Substitutions in a minibinder against D-alanine--D-alanine ligase

The target was D-alanine--D-alanine ligase from Helicobacter hepaticus, an enzyme that makes a dipeptide for the bacterial cell wall. The site spanned helices, strands and loops, presenting hydrophobic patches, acidic side chains and exposed backbone.

Target sequence: MKFDVLFGGVSFEHEISIVSAVALKKVLGESIGNFIFLDSSHRFYLIPLDSMKSKLFSSGDYKKCTEIFLQRGAFVKKTFFGFKPIIPHTLINLIHGADGEDGSVSALLDFYHLPFIGPRIESSVMSFNKVFTKIFAAQRGVKVLDYEILTRANPHLKHIAYPIILKPARLGSSIGVSVINEEKELDYGRDLAFEYDDTIIAESFKSGVKEYNLAGCRVKNGSQDEYRFSIIEEPSKKELLDFERKYLDFSRTAQVLQADISSALVAKLQENFMKLYENAFEGALIRCDFFVIDDEVYLNEINPIPGSMANYLFEDFVGVLTELAYNLPKKHSIKVSYKYIEQIHYAKGK

Starting minibinder, 87 residues: MPDLDFLKLVVLIRFLRMYLLGGRSPDRERNERIMREAERIAGEGVRRGETFVQVFFKIFRTVRENSRNPFHVYFLDRLFQMFIRII

A model of the two together, with the target as the first chain:
């Protein structure tokens, strides 16, 4: 099976999307169909595989590539004789941040009846806005850290104790994020976060907590629904002096290993993942980032379009994508008839 | 510098600018000096064909040694964790 990679988009994470697409080129190899770039002006370009290099994008030379357009069921290109469809494959939505994760691209692809791997409209909105993510997690019985919502009209903390972390509600990659240890630091942290969003979250901050990342999706295997889980990684939290040694060692053996945790904790993390995923994220390969405090699992973040699709966490990444592509959510068919309007016109006019 | 490493470096420099120079700060002038040194290190790394990890390490050290905000290194660590997962 081949995949079309849709990347770029209009967001602060535009370049991360390009990085992810270039990295995914190596991982998918012969399973790549087309690279489709969405630029900052919302134009689509078909990028040749051998042109997927940094200079194409930084120079603006991508604008010399073939511009393509959406029609129902396909991207098309202009020809001398009209419009010709591009040979379609299942899309991978690799647009990070707004447009790609806020529901806009999901809505567009659904509207034009293009099959894609990625979050649907509802789950995009739910996971993109951190306020909605907190509410959603609570409804699904998944714990979250204590938090408050701040706006420009109501910018003051009410009950949460320092230290806190301030985050823009609708932005990732630690942009606009501050850790605040005492009240005198609050004004700076709010100014920074409010540069990026009118709504921000203040969340309890605990240093030294265990963090675990789990990626996965729900697929069908014959007559049964199954989950495909990644390995569980533990991001490093070593002190600054060990940081240099860690990065030197990692660059030599760049391999992510299963976290050294009990099978009971693995089951807890997978259970919390399933509570979040089921009847919400079908069609998407997502990553959930968890905290573990005193053997209790707390949701930190849902990444509905993880960087490079979290490929590094899977032994058979292409196999998982293929299974997911065969199990995409179906859109209900609606038949439109104008017969009723004709009957009304006939009765009125005559 | 390998092509993927160059893309990672471009993102690093853009986000570092946001981390150091975003908002109002009493340390603005200091942070601008750090940013200029980071940009110098990046340019030199590109010219010498260094890897992203080599350049990141030098920039990280510059930030750690000169920034008055300890969370600047925290945010750089989070960004690095993201990039080492993008192979």
């Amino acid at each position: 099976m081949k995949f079309d990679v849709l990347f770029g988009g209009v967001s602060f994470e535009h370049e991360i999307s390009i990085v992810s697409a270039v990295a995914l080129k190596k991982v998918l190899g012969e399973s790549i169909g087309n690279f489709i770039f969405l630029d900052s002006s919302h134009r689509f370009y078909l990028i040749p595989l051998d042109s997927m290099k940094s200079k194409l994008f930084s120079s603006g030379d991508y604008k010399k590539c073939t511009e393509i357009f959406l029609q129902r069921g396909a991207f098309v290109k202009k020809t001398f004789f009209g419009f010709k469809p591009i040979i379609p494959h299942t899309l991978i939505n690799l647009i990070h941040g707004a447009d790609g994760e806020d529901g806009s691209v999901s809505a567009l692809l659904d509207f034009y009846h293009l099959p894609f791997i990625g979050p649907r409209i509802e789950s995009s909105v739910m996971s993109f806005n951190k306020v909605f993510t907190k509410i959603f997690a609570a409804q699904r019985g998944v714990k979250v850290l204590d938090y408050e919502i701040l706006t420009r009209a109501n910018p003051h903390l009410k009950h949460i104790a320092y230290p806190i972390i301030l985050k823009p509600a609708r932005l990732g990659s630690s942009i606009g994020v501050s850790v605040i240890n005492e009240e005198k630091e609050l004004d700076y942290g709010r100014d920074l976060a409010f540069e990026y969003d009118d709504t921000i979250i203040a969340e309890s901050f605990k240093s030294g907590v265990k963090e675990y990342n789990l990626a996965g999706c729900r697929v069908k295997n014959g007559s049964q629904d199954e989950y495909r889980f990644s390995i569980i990684e533990e991001p490093s939290k070593k002190e600054l002096l060990d940081f240099e040694r860690k990065y030197l060692d990692f660059s030599r053996t760049a391999q992510v290993l299963q976290a050294d945790i009990s099978s009971a904790l693995v089951a807890k993390l997978q259970e919390n993942f399933m509570k979040l995923y089921e009847n919400a994220f079908e069609g998407a390969l997502i990553r959930c980032d968890f905290f573990v405090i005193d053997d209790e699992v707390y949701l930190n973040e849902i990444n509905p379009i993880p960087g490079s699709m979290a490929n590094y966490l899977f032994e058979d990444f292409v196999g998982v994508l293929t299974e997911l592509a065969y199990n995409l959510p179906k859109k209900h068919s609606i038949k439109v008839s104008y017969k009723y309007i004709e009957q009304i016109h006939y009765a009125k006019g005559k | 510098m390998p092509d993927l490493d160059f893309l990672k470096l471009v993102v690093l420099i853009r986000f570092l600018r946001m981390y150091l120079l975003g908002g109002r700060s009493p340390d603005r002038e200091r942070n601008e000096r750090i940013m200029r040194e980071a940009e110098r290190i990046a340019g030199e790394g590109v010219r010498r064909g260094e890897t992203f990890v080599q350049v990141f390490f030098k920039i990280f050290r510059t930030v750690r040694e000169n920034s008055r905000n300890p969370f600047h290194v925290y945010f750089l660590d989070r960004l690095f964790q993201m990039f080492i997962r993008i192979i």

Structures and outcomes were computed rather than measured, with each substitution judged from its predicted interface. Each round modified the best design so far, called the reference. Substituted residues belong to the binder, and the partners they contact belong to the target.

Round 1 combined Y19->Q, S25->D, Y74->R and I86->F. Binder Y19 had hydrogen-bonded to the target's S173 backbone, S25 had rested on Y188, Y74 had grazed V179 and F205, and I86 had contacted V19 and S308. Predicted affinity was essentially unchanged, and the starting design remained the reference. R74 gained a hydrogen bond to the V179 backbone and a salt bridge with E185, and F86 met I16 and V19. Lost interactions at binder positions 19 and 25 may have offset these gains.

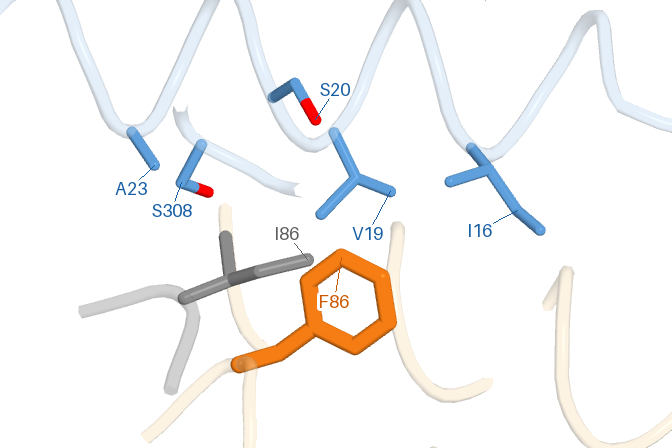
I86->F near target I16, V19 and S308, with the old side chain gray, the new one orange and target residues blue. The close-ups each come from a single predicted structure, whose polar contacts are dashed; some don't hold up in repeat predictions, and the text doesn't count them.

Round 2 made F71->N in the binder's fourth helix, where phenylalanine had lain against target V179 and N181. The modelled interaction became much stronger, and the variant became the reference. N71 sat against S178 and V179 and hydrogen-bonded to the V179 backbone. A small amide probably suited this strand because it could pair with exposed backbone, which a phenyl ring cannot do.

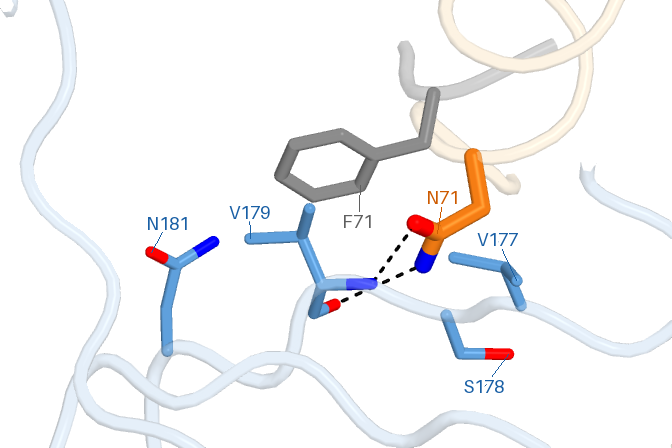
F71->N beside target S178, V179 and N181.

Round 3 introduced G22->H at a loop glycine that had only brushed target L192 and E195. The substitution was computed to be neutral and was not kept. H22 contacted Y188, L192 and E195 and hydrogen-bonded to E195. Binder G23 lost its own bond to E195, suggesting that one interaction had simply replaced another.

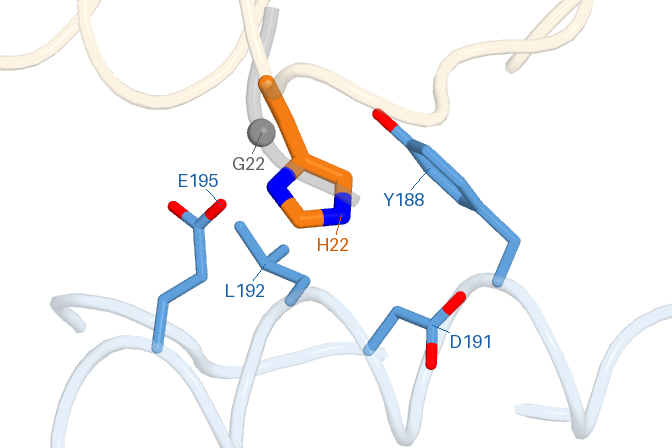
G22->H beside target Y188, L192 and E195.

In round 4, F80->W enlarged a fourth-helix ring that had touched target L240 and Y247. Predicted binding hardly moved, so the reference stood. W80 lay against F243 and F250 instead, apparently exchanging one hydrophobic patch for a comparable one.

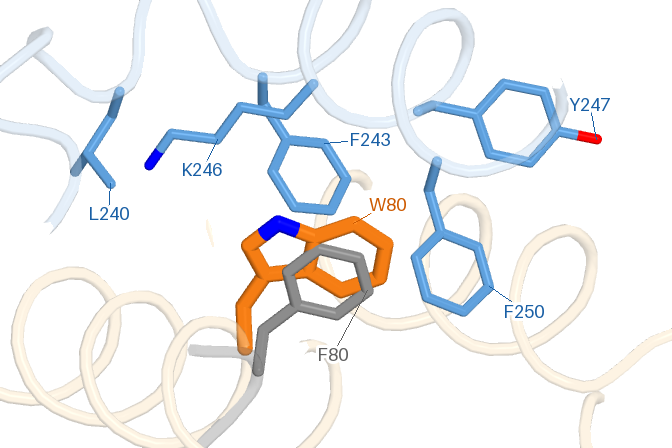
F80->W among target L240, F243, Y247 and F250.

Round 5 tested I87->R at the binder's C terminus, where isoleucine had contacted target T253. This was predicted to improve binding and was carried forward. R87 hydrogen-bonded to the A254 backbone, leaned on Y312, and bonded through its own backbone to S308 and N311. Arginine's reach and hydrogen-bond donors probably helped anchor the chain end.

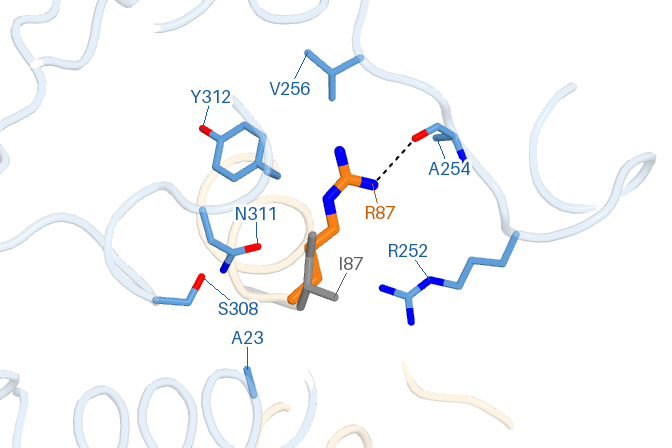
I87->R near target A254, S308, N311 and Y312.

Round 6 tried I86->F alone, replacing a side chain nestled against target V19, S20 and G307. Predicted affinity stayed level, and isoleucine was retained. The ring additionally reached I16, A23 and S308, but binder K8, F15 and R85 lost contacts, possibly cancelling the benefit.

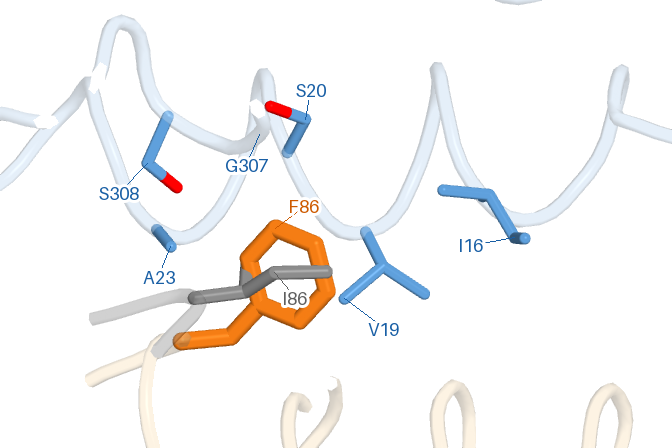
I86->F among target I16, V19, S20, A23, G307 and S308.

Round 7 paired F56->Y with R87->M. Binder F56 had lacked a stable partner, whereas R87 had engaged target A254, S308, N311 and Y312. The pair was computed to be unfavorable and was dropped. Neither new residue held a consistent contact. Loss of the terminal anchor was the likelier cause, although the substitutions were not separated.

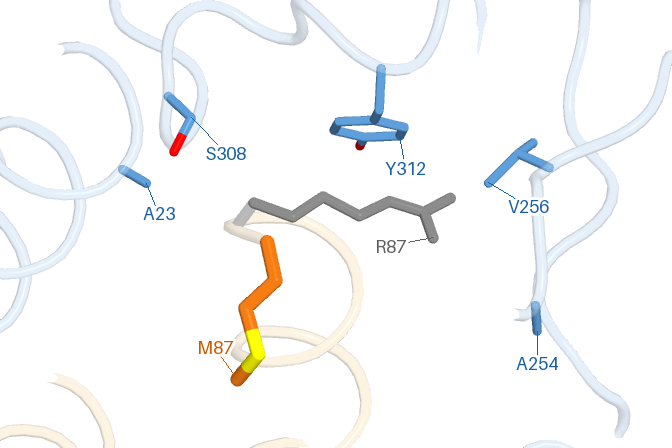
R87->M near target A254, S308 and Y312.

Round 8 comprised D5->E, G22->P, V53->I and R64->K. The binder's G22 backbone had bonded to target Y188 and V53 had skimmed Y247, while D5 and R64 had no regular partners. The modelled interaction was about as strong as before, leaving the reference in place. P22 met L192, I53 met Y247 and L248, K64 met L241, and E5 remained free. The added packing may have merely compensated for lost interactions, including the Y188 bond.

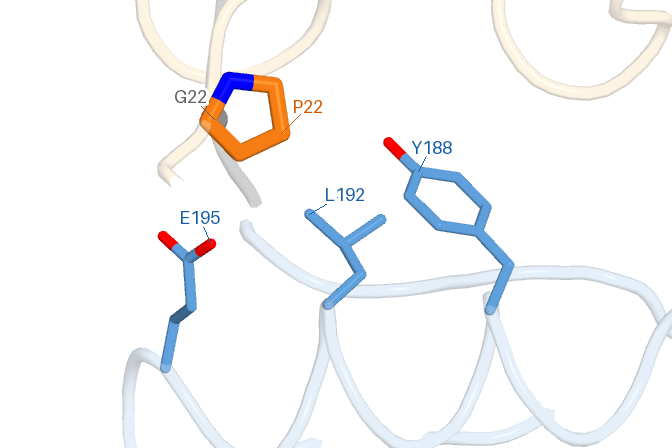
G22->P beside target Y188, L192 and E195.

Round 9 brought together R64->V, N71->D, Y74->W and F75->I. Binder R64 had been unengaged, N71 had held target S178 and V179, Y74 had covered I165, V179 and F205, and F75 had touched S174. Predicted affinity was far lower, and the set was discarded. D71 kept the backbone hydrogen bond but lost its packing, W74 contacted I165 and V177, I75 scarcely reached S174, and V64 found no partner. A charge beside the strand and looser packing may both have contributed.

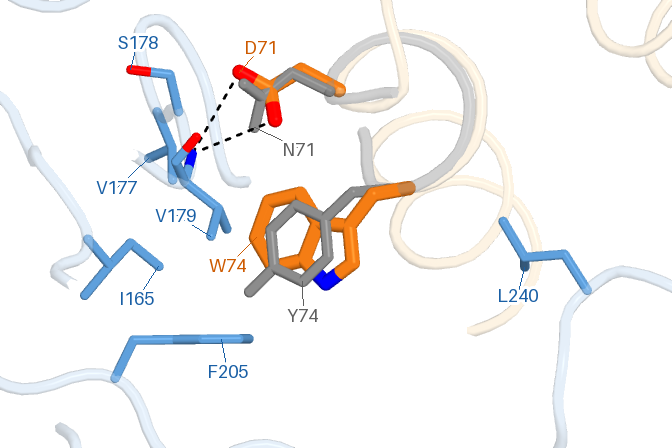
Y74->W and N71->D near target I165, V177, S178, V179 and F205.

Round 10 applied F57->D, N69->M, N71->H and R87->E. Binder F57 had rested on target F243 and E244, N69 had grazed Y188, and N71 and R87 had bonded to the backbone of V179 and A254, respectively. The combination was predicted to impair binding severely and was rejected. M69 gained packing against Y188, but H71 touched the strand without a hydrogen bond, D57 largely disengaged, and E87 only brushed A23 and K26. Losing both polar anchors and placing an acid near target E244 were plausible causes.

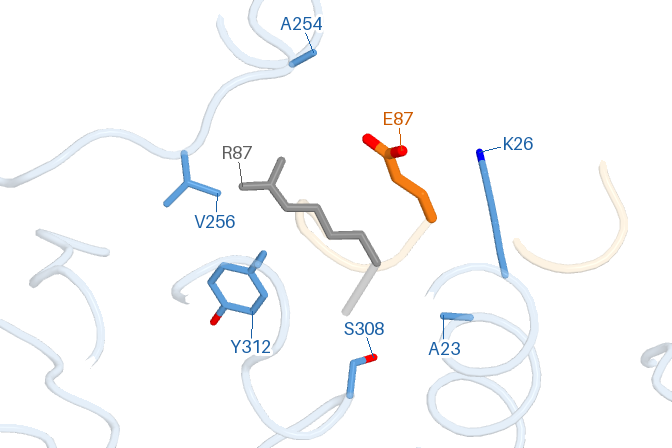
R87->E with target A23, K26, A254, S308 and Y312.

Round 11 made F56->I at a third-helix position with no persistent target contact. Computed binding was much the same, and phenylalanine stayed. The isoleucine also lacked a partner, consistent with a peripheral role for this position.

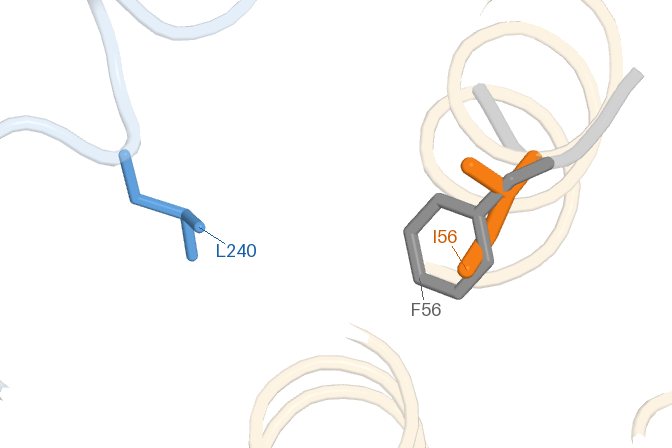
F56->I near target L240.

Round 12 combined L4->A, R61->P, R64->K and I86->V. Binder L4 had contacted target V19, V22 and A23, R61 had formed a salt bridge with E244, R64 had been free, and I86 had met V19, S20 and G307. The modelled interaction became much weaker, so none was adopted. A4 lost its hydrophobic contacts, V86 no longer reached G307, K64 skimmed L241, and P61 touched F243 in place of the salt bridge. Proline may also have strained the third helix, but no single cause was isolated.

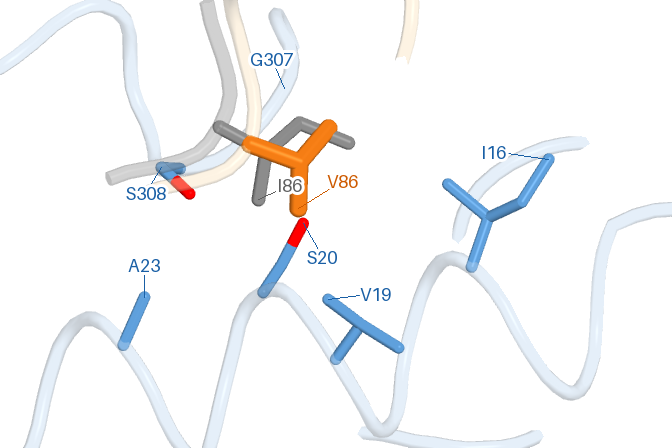
I86->V beside target V19, S20 and G307.

Round 13 introduced R14->K, Y19->Q, Y74->W and I86->F. Binder R14 had paired with target E15, and Y19 had bonded to the V177 backbone and touched L192. Y74 had covered I165, V179 and F205, and I86 had met V19, S20 and G307. Predicted affinity was higher, and all four entered the reference. K14 kept the salt bridge and added a bond to the F12 backbone, while Q19 bonded to the backbone of G176 and V177. W74 lay across I165, V177 and V179, and F86 extended to A23 and S308. Because I86->F alone had been neutral, the gain probably required other members of the set, perhaps through their added backbone bonds.

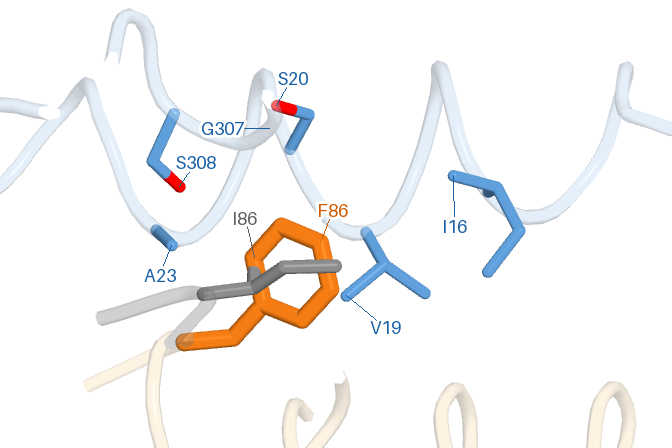
I86->F among target V19, S20, A23, G307 and S308.

Round 14 tested K14->L, V53->L, W74->H and F75->Q. Binder K14 had engaged target F12 and E15, V53 had touched Y247 and L248, W74 had covered I165, V177 and V179, and F75 had rested on S174. The set was predicted to impair binding and was not retained. L14 still touched E15 but lost the salt bridge and hydrogen bond, while L53 and H74 had no stable partners. These losses apparently outweighed a new bond from Q75 to the V177 backbone.

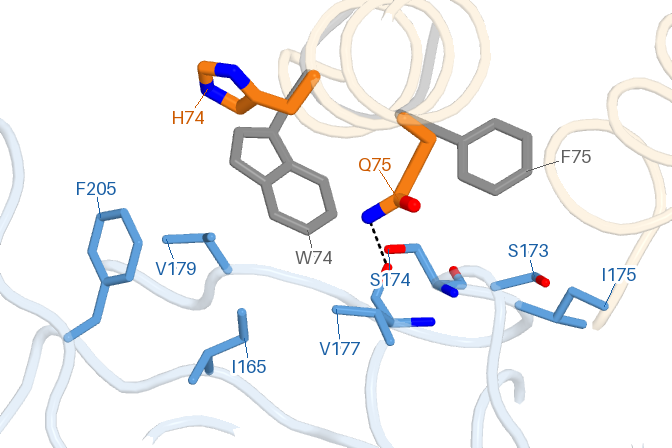
F75->Q and W74->H near target I165, S174, V177 and V179.

Round 15 paired L7->G with F83->L. Binder L7 had sat against target I18, V22 and S54, whereas F83 had only grazed I16. The pair was computed to be favorable and became the reference. G7 made only glancing contact with V19 and S54, and L83 had no steady partner, so neither residue's contacts explained the gain. Binder D3 added hydrogen bonds to S54 and K55, and binder F6 met K55, suggesting that the first helix had settled differently.

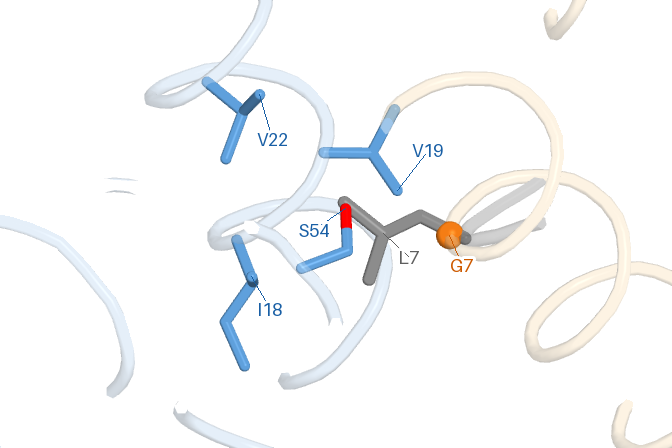
L7->G near target I18, V19, V22 and S54.

The round 15 variant was the best overall, with predicted binding far stronger than at the start. It carried L7->G, R14->K, Y19->Q, F71->N, Y74->W, F83->L, I86->F and I87->R.

Final sequence: MPDLDFGKLVVLIKFLRMQLLGGRSPDRERNERIMREAERIAGEGVRRGETFVQVFFKIFRTVRENSRNPNHVWFLDRLFQMLIRFR

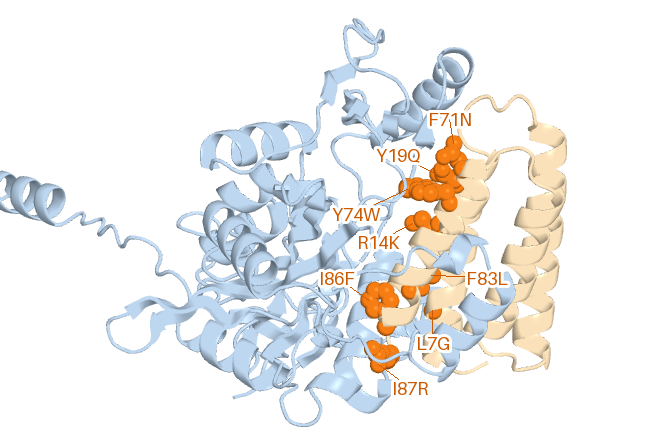
The final complex, with the target pale blue, the binder pale orange and side chains that differ from the start as orange spheres.

The predictions favored polar side chains able to hydrogen-bond to the target's backbone. The clearest cases, each tested alone, were binder N71 against target V179 and binder R87 against target A254. Binder K14 and Q19 fitted the same pattern, though only as part of a group. In the final model, hydrophobic binder residues L4, F15 and F86 covered the target helix running from I16 to A23, W74 covered I165 and V177, and F57 and F60 met F243. Basic binder residues at 14, 24, 78 and 85 paired with target E15, D191, E211 and E233, respectively, while binder D3 bonded to target S54 and K55.

Extra bulk alone at binder positions 22, 80 or 86 brought no predicted benefit. On the less certain evidence of combined substitutions, the predictions favored avoiding replacement of N71 or R87, smaller side chains at 4 and 86, an acid at 57, proline at 61, and loss of the positive charge at 14 or the large aromatic rings at 74 and 75.